# Nanobody design against a BON domain-containing protein

The target is a BON domain-containing protein from Paraburkholderia.

Target sequence: MASAAASAAVAPPLERKNWFNDPFFALSHTLPGCPLPLGPLMTRAQMEDDAHYRVERGTTCWLAHKCTKPNSYMYDQPIAEAIRAHFADSRQFDGTSLWITVQRRFVYAEGCAPASFDRQALRQQLEAIPDVEQVFIRVGTGVSAPAPYKTLAAPDRPTGADDAQ

Starting nanobody, numbered sequentially along the chain: QVQLVESGGGSVQAGGSLRLSCAASGSTSGIVLMGWYRQAPGKQRELVAAIQSDGSTNYADFVKGRFTISRDNAKNTVYLQMNSLKPEDTAVYYCKALKLLGPGGETLLEYWGQGTQVTVSS

Predicted structure:
Amino acid sequence: MASAAASAAVAPPLERKNWFNDPFFALSHTLPGCPLPLGPLMTRAQMEDDAHYRVERGTTCWLAHKCTKPNSYMYDQPIAEAIRAHFADSRQFDGTSLWITVQRRFVYAEGCAPASFDRQALRQQLEAIPDVEQVFIRVGTGVSAPAPYKTLAAPDRPTGADDAQ
Amino acid sequence: QVQLVESGGGSVQAGGSLRLSCAASGSTSGIVLMGWYRQAPGKQRELVAAIQSDGSTNYADFVKGRFTISRDNAKNTVYLQMNSLKPEDTAVYYCKALKLLGPGGETLLEYWGQGTQVTVSS
């Protein structure tokens, strides 16, 4: 009567999902070997920590009638659409692999680009998109390790104090 | 749903070599990355090497050309060739597989093997 307990020593898989459908998309993916970013994927525990902030309707600007949406996360899809429109015909990303995540009016640009890539121009263009609160440029030079962003391979790597919570 | 079985660990003297293997079985379609991670006592698990489904690889800085990850797609197996081993490489080595599910790849499942001990004596 051997139980299945010996085979149950294998832990169930850890799951990460884009629970809140935060915008995540590539501007380019033409630089081979660039590690894929973790983006908005999060564990259930992270989702549970986040969930009450996502449903709150008490943002300071909304309560003061100074903005049109009740919380900062509701701006993210329009911001993402504006970013896509702004760069629709751009060739500035040739030879790069770059991804955008938008959360709570913060824009994260993550990936790999050559040293010649103008990171300041990208920051300025993203900062000019309506309703963007802050821009984080986490773009490594070439594909050398370590990536300056959380990746699928290394989802727990520190990215500094700038993480949007 | 995905099972990972590591082999090839053991004891070796500094300067020696080991070859780790990780065989994946079960529902393996949708695996986008396989890799090796290690954990020494009292330390956090850290990336050693990973290989993506397109064949591209990346390595932790401490590898410094000493280790090579490779894949045999016919056998759903990844390998880690470890050369010039140092006592600092002593750890349990774990295989990981990442599988994408859902329309547009919204769900990532992370599977781990049980680990294999590597001990490097001076």

All structures here are modelled, and every binding effect is a prediction rather than a measurement.

## Design 1

Problem: Rate Q52V+Y111I as positive, negative or null for predicted affinity.

Solution: Strongly negative, most likely, so the starting design remains the running best. In the starting binder, Gln52 in CDR2 grazes target Cys34, Pro35 and Leu36, while Tyr111 in CDR3 rests against target Pro13. The variant finds no reliable pose. Aromatic rings stack well on proline, which isoleucine cannot reproduce, but either substitution could be responsible.

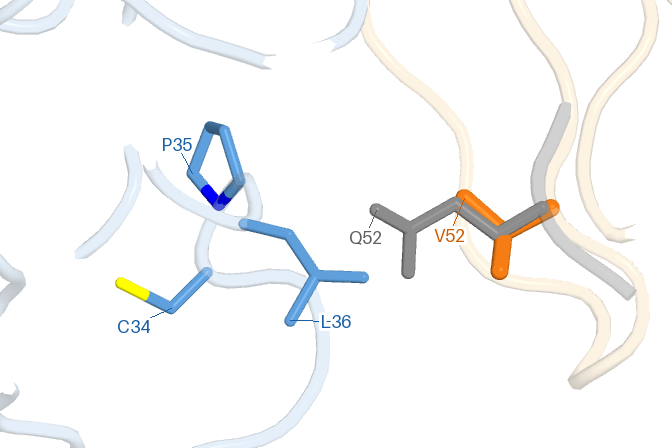
Q52V laid onto the earlier pose beside target Cys34, Pro35 and Leu36, with the old side chain gray, the new one orange and target residues blue. Here and below, any dashes link polar atoms that lie close in one sampled model; only those that persist from model to model count as bonds in the text.

## Design 2

Problem: Is Y59G bad news for predicted binding?

Solution: No, predicted binding rises, and this becomes the running best. Binder position 59 in CDR2 makes no lasting target contact as either tyrosine or glycine. Elsewhere, binder Gln52 gains a hydrogen bond to the backbone of target Cys34. The benefit seems indirect: removing the ring may let CDR2 settle differently.

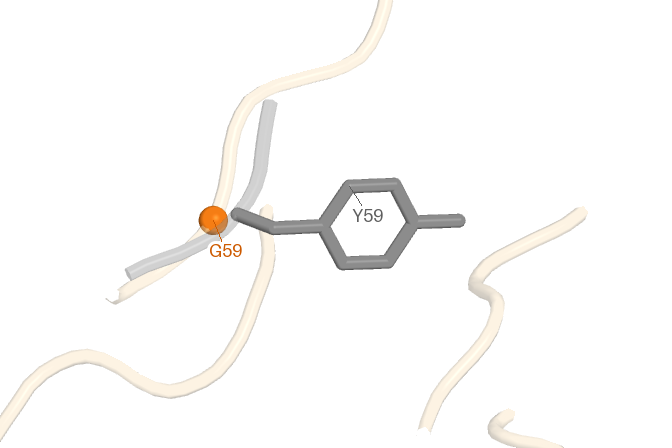
Y59G, with no target residue close enough to draw.

## Design 3

Problem: Does the G104F variant gain or lose predicted affinity?

Solution: Neither; predicted affinity is about the same, and the running best keeps glycine. Binder position 104 in CDR3 has no stable target contact before or after, so the ring apparently finds nothing to bury itself against. Binder Leu109 picks up packing on target Pro13, without evident benefit.

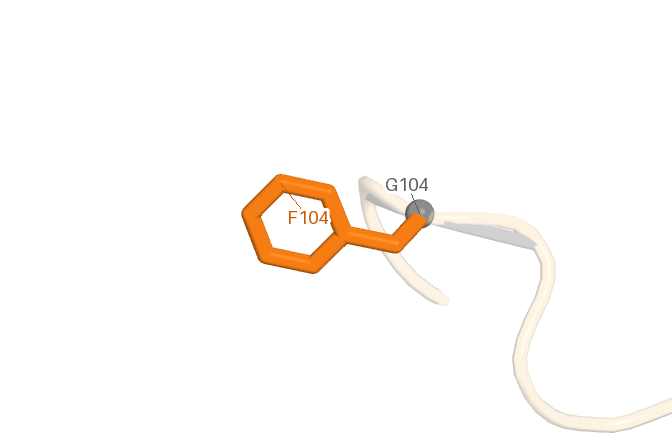
G104F, with no target residue near enough to show.

## Design 4

Problem: What does D54L+L109S do to modelled binding?

Solution: It greatly weakens modelled binding, and both substitutions are dropped. Binder Asp54 in CDR2 only brushes target Gly33, whereas binder Leu109 in CDR3 lies against target Glu15. The variant has no dependable pose. Serine may be too small to cover the carbon stem of that glutamate, though the lost charge at binder position 54 could also matter.

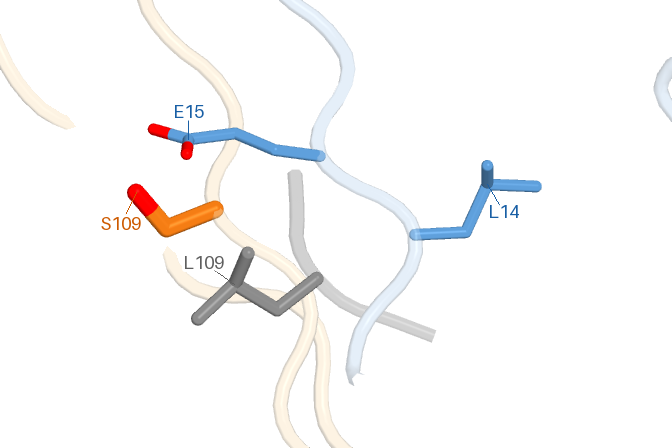
L109S beside target Leu14 and Glu15.

## Design 5

Problem: Summarise the predicted binding consequence of L33V+L108I.

Solution: Reduced predicted binding, so the running best stands. In CDR1, binder Leu33 packs on target Ala153, but the shorter valine only skims it and target Leu36. In CDR3, binder Ile108 keeps the backbone hydrogen bond with target Arg16 and the packing on target Leu41 and Leu152, yet loses leucine's packing on Arg16. Binder Tyr37 gains packing on target Ala153. Branching next to the backbone may fit less well, but the two effects cannot be separated.

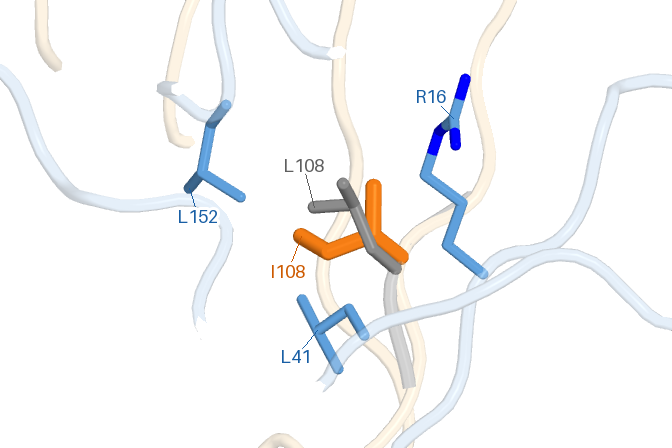
L108I among target Arg16, Leu41 and Leu152.

## Design 6

Problem: Is V32S+K96Y positive, negative or null for predicted affinity?

Solution: Very negative, most likely, and the pair is discarded. Binder Val32 in CDR1 lightly touches target Leu152, and binder Lys96 in CDR3 lightly touches target Leu152 and Ala153. No convincing pose survives. Such faint contacts do not explain the loss, although a rigid ring replacing flexible lysine might crowd the site.

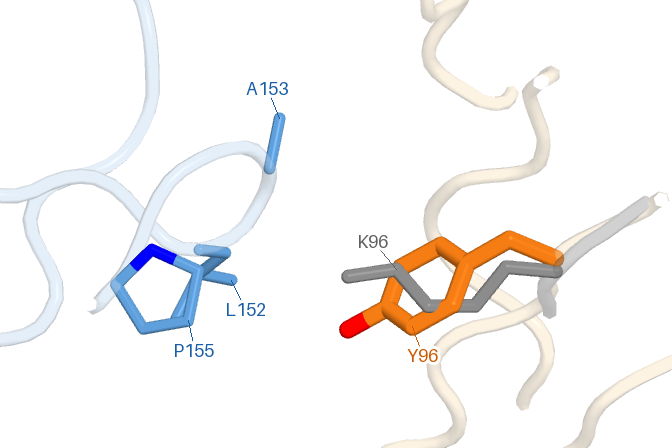
K96Y overlaid on the earlier pose near target Leu152, Ala153 and Pro155.

## Design 7

Problem: Does T107D spell trouble for predicted binding?

Solution: Yes, predicted binding suffers badly, so threonine stays. Binder Thr107 in CDR3 nestles against Glu15 and Lys17 on a target strand, and with aspartate the model cannot place the binder confidently. Aspartate might pair with the lysine, but it also brings negative charge near the glutamate and lacks threonine's strand-favoring branch. Those costs plausibly dominate.

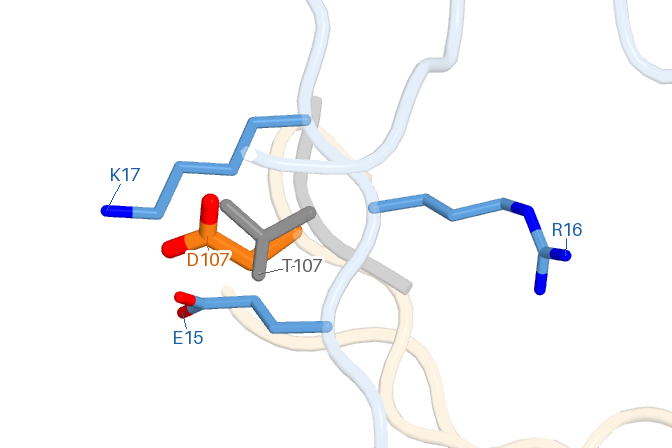
T107D laid onto the earlier pose beside target Glu15, Arg16 and Lys17.

## Design 8

Problem: Tell me whether the L33E+G105W variant gains or loses predicted affinity.

Solution: It gains predicted affinity and becomes the running best. Binder Gly105 in CDR3 barely reaches target Leu41. Tryptophan there spreads across target Phe24, Leu36, Leu41 and Leu152 and hydrogen-bonds to the backbone of target Pro37. Its broad ring system and NH group appear to suit a greasy patch with an exposed backbone.

Binder Glu33 trades leucine's packing on target Ala153 for light contact with target Leu36, Leu152 and Ala153. Binder Val32 now packs on target Leu36, and binder Lys96 bonds to the backbone of target Ala153. Binder Ser56 swaps packing on target Gly33 for a hydrogen bond to its backbone, while binder Gln52 loses one to target Leu36. The improvement belongs to the pair of substitutions.

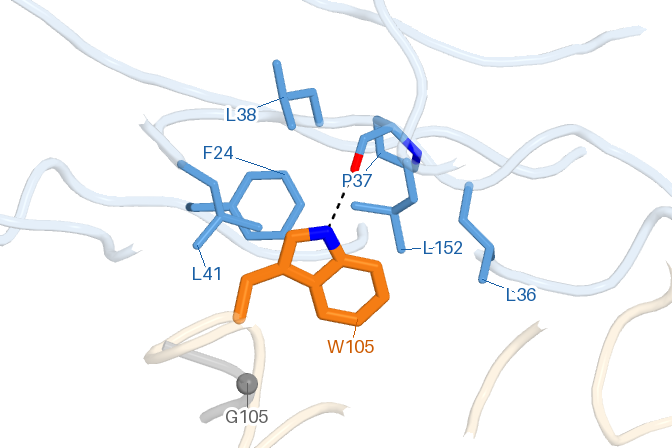
G105W among target Phe24, Leu36, Pro37, Leu38, Leu41 and Leu152.

## Design 9

Problem: What does W105V do to expected binding?

Solution: It sharply weakens expected binding, and tryptophan is retained. Binder Trp105 spans the hydrophobic patch and bonds to the backbone of target Pro37, whereas the valine variant has no reliable pose. Valine is hydrophobic too, so the missing reach or hydrogen-bond donor is the likely cause.

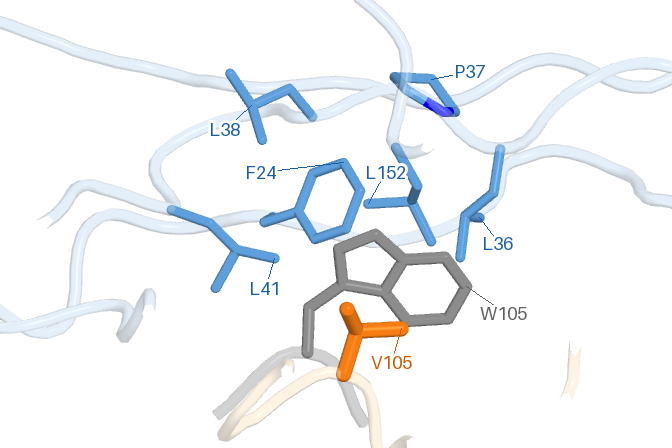
W105V with target Phe24, Leu36, Pro37, Leu38, Leu41 and Leu152.

## Design 10

Problem: Summarise the modelled effect of V32H on binding.

Solution: Greatly reduced modelled binding, so valine stays. Binder His32 packs on target Leu36 as valine does, but its neighbors change. Binder Gln52 loses its packing on that leucine, and binder Trp105 loses its packing on target Leu41 and its hydrogen bond to target Pro37. Binder Leu100 gains contact with target Leu152. The larger, more polar ring probably unsettles the surrounding fit.

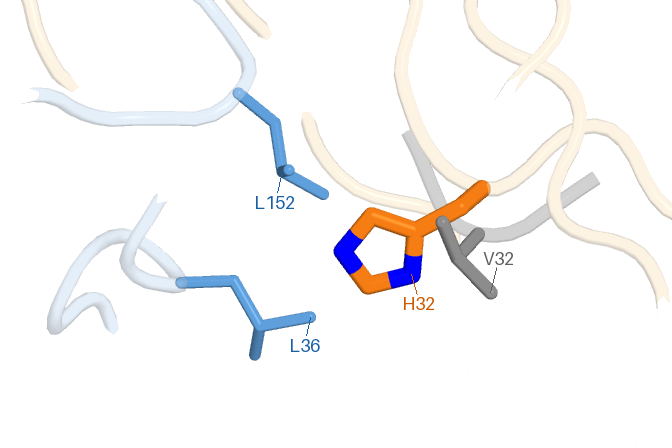
V32H near target Leu36 and Leu152.

## Design 11

Problem: Rate E110Q as positive, negative or null for predicted affinity.

Solution: Strongly negative, most likely, and it is not kept. Binder Glu110 in CDR3 pairs backbones with target Leu14, packs against it, and forms a salt bridge with target Arg16. Glutamine yields no confident placement. Since it has nearly the same shape but no charge, the salt bridge looks important.

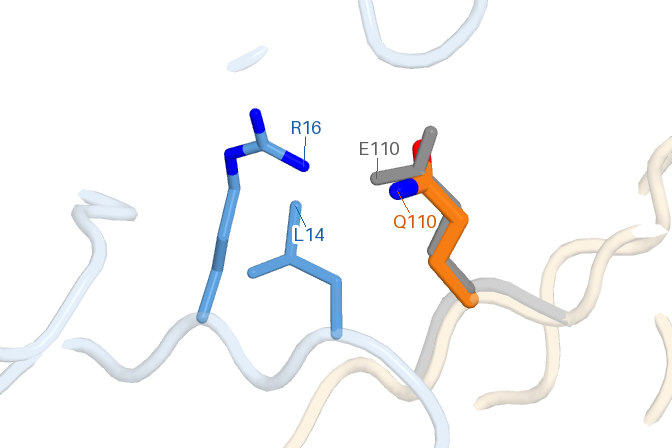
E110Q overlaid on the earlier pose beside target Leu14 and Arg16.

## Design 12

Problem: Is L109R bad news for modelled binding?

Solution: Yes, modelled binding falls steeply, so leucine stays. Binder Leu109 packs on target Pro13 and Glu15, and the arginine variant does not settle into a trustworthy pose. Although arginine could in principle pair with the glutamate, this position seems to need compact nonpolar packing, which also fits design 4.

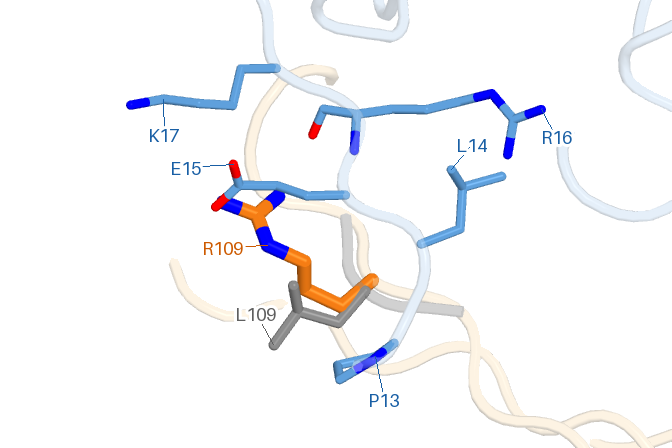
L109R laid onto the earlier pose along target Pro13, Leu14, Glu15, Arg16 and Lys17.

## Design 13

Problem: Does the E33Q variant gain or lose predicted affinity?

Solution: It loses a great deal of predicted affinity, and glutamate is retained. Binder Glu33 only brushes target Leu36, Leu152 and Ala153, while glutamine packs on that alanine and hydrogen-bonds to its backbone. Binder Gln52 also regains its bond to the backbone of target Leu36, though binder Trp105 loses packing on target Leu152. These contacts do not explain so large a drop; the charge may matter indirectly.

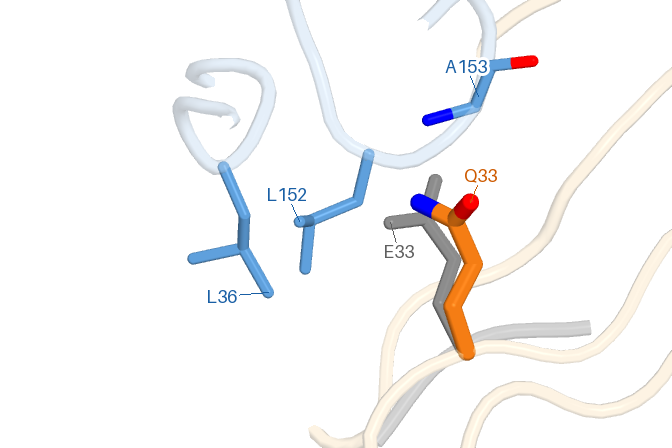
E33Q near target Leu36, Leu152 and Ala153.

## Design 14

Problem: What does E110P do to predicted binding?

Solution: It severely weakens predicted binding, so the running best is unchanged. Binder Glu110 holds target Leu14 and Arg16, but proline gives no credible pose. Proline lacks both the charge for the salt bridge and the backbone NH used in strand pairing, and either loss could contribute.

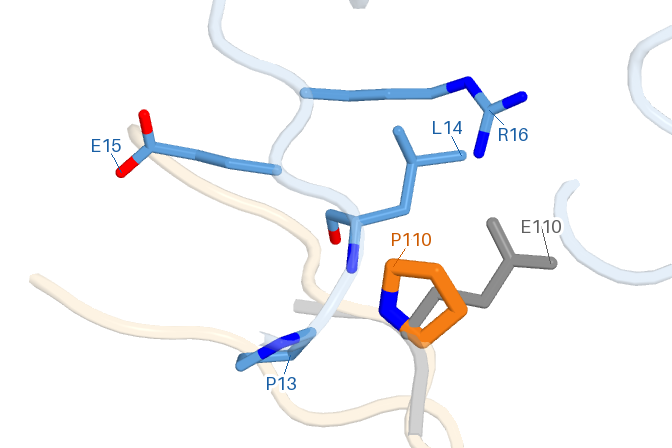
E110P overlaid on the earlier pose beside target Pro13, Leu14, Glu15 and Arg16.

## Design 15

Problem: Summarise the expected binding consequence of W105Y+E110T.

Solution: Much reduced expected binding, and neither substitution is kept. Binder Tyr105 still packs on target Phe24 and Leu152 and bonds to the backbone of target Pro37, but loses tryptophan's packing on target Leu36 and Leu41. Binder Thr110 preserves backbone pairing with target Leu14, yet gives up the packing there and the salt bridge with target Arg16. Either side chain could account for the decline.

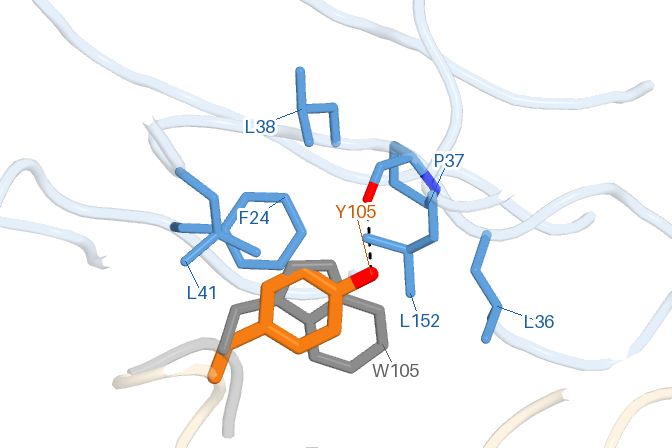
W105Y among target Phe24, Leu36, Pro37, Leu38, Leu41 and Leu152.

## Design 16

Problem: Is L98N+G104F positive, negative or null for predicted affinity?

Solution: Positive, most likely, and this becomes the running best. In CDR3, binder Asn98 keeps leucine's packing on target Leu152 and adds a hydrogen bond to its backbone, a natural role for an amide. Binder Phe104 packs on target Phe24 and Phe25, where glycine has no steady contact. The same ring finds no partner in design 3, so the intervening changes or Asn98 may help position it.

Binder Glu33 now hydrogen-bonds to the backbone of target Ala153, and binder Lys96 shifts its bond from there to target Leu152. Binder Glu110 adds packing on target Arg16, while binder Trp105 loses packing on target Leu152. Neither substitution can take sole credit.

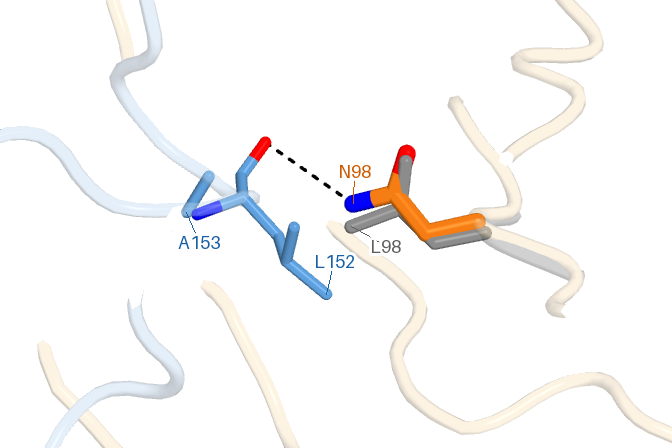
L98N beside target Leu152 and Ala153.

## Design 17

Problem: Does F104L spell trouble for predicted binding?

Solution: No, predicted binding is about level, and the running best keeps phenylalanine. Binder Leu104 only grazes target Phe24, giving up the ring's packing on it and on target Phe25. Binder Trp105 gains contact with target Trp99 but loses its bond to target Pro37, and binder Trp105 and Leu108 both lose packing on target Leu41. Binder Leu100 picks up target Leu152. An aromatic ring at binder position 104 therefore seems dispensable.

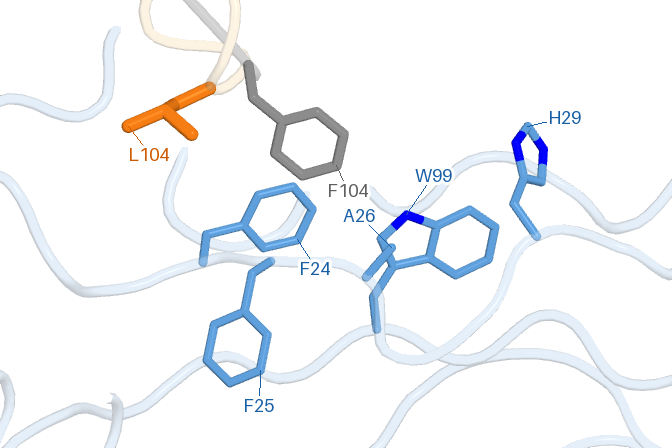
F104L near target Phe24, Phe25, Ala26, His29 and Trp99.

## The final design

Design 16 is the overall best, carrying L33E+Y59G+L98N+G104F+G105W. It is predicted to bind far better than the start, with a confidently modelled interface.

Final sequence: QVQLVESGGGSVQAGGSLRLSCAASGSTSGIVEMGWYRQAPGKQRELVAAIQSDGSTNGADFVKGRFTISRDNAKNTVYLQMNSLKPEDTAVYYCKANKLLGPFWETLLEYWGQGTQVTVSS

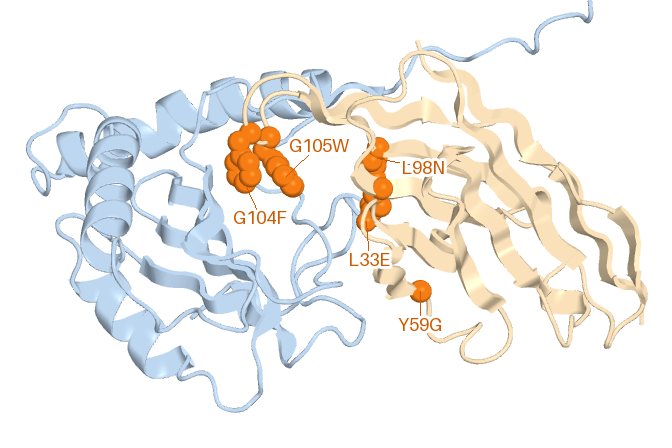
The final complex, with the target pale blue, the binder pale orange and side chains that differ from the start as orange spheres.

## What this target wants from a binder

The predictions favor a CDR3 that runs alongside the target's strand, with binder Glu106, Leu108 and Glu110 pairing backbones with target Asn18, Arg16 and Leu14. Along it, they favor threonine at binder position 107, leucine at 109 and a negative charge at 110 facing target Arg16. Binder Leu108 and Tyr111 add packing, though each is changed only together with another residue.

They also favor tryptophan at binder position 105, covering target Phe24, Leu36, Pro37 and Leu41, and a small nonpolar residue at binder position 32 against target Leu36. Binder position 104 accepts phenylalanine or leucine, and glycine is preferred to tyrosine at 59.

The target's loops offer exposed backbone to polar side chains. Binder Glu33, Tyr37, Lys96 and Asn98 engage target Leu152 and Ala153, while binder Gln52 and Ser56 engage target Cys34 and Gly33.

In the binder, the predictions argue against neutralizing Glu33 or Glu110, shrinking Trp105 to valine, placing histidine at 32, and introducing aspartate at 107, arginine at 109 or proline at 110.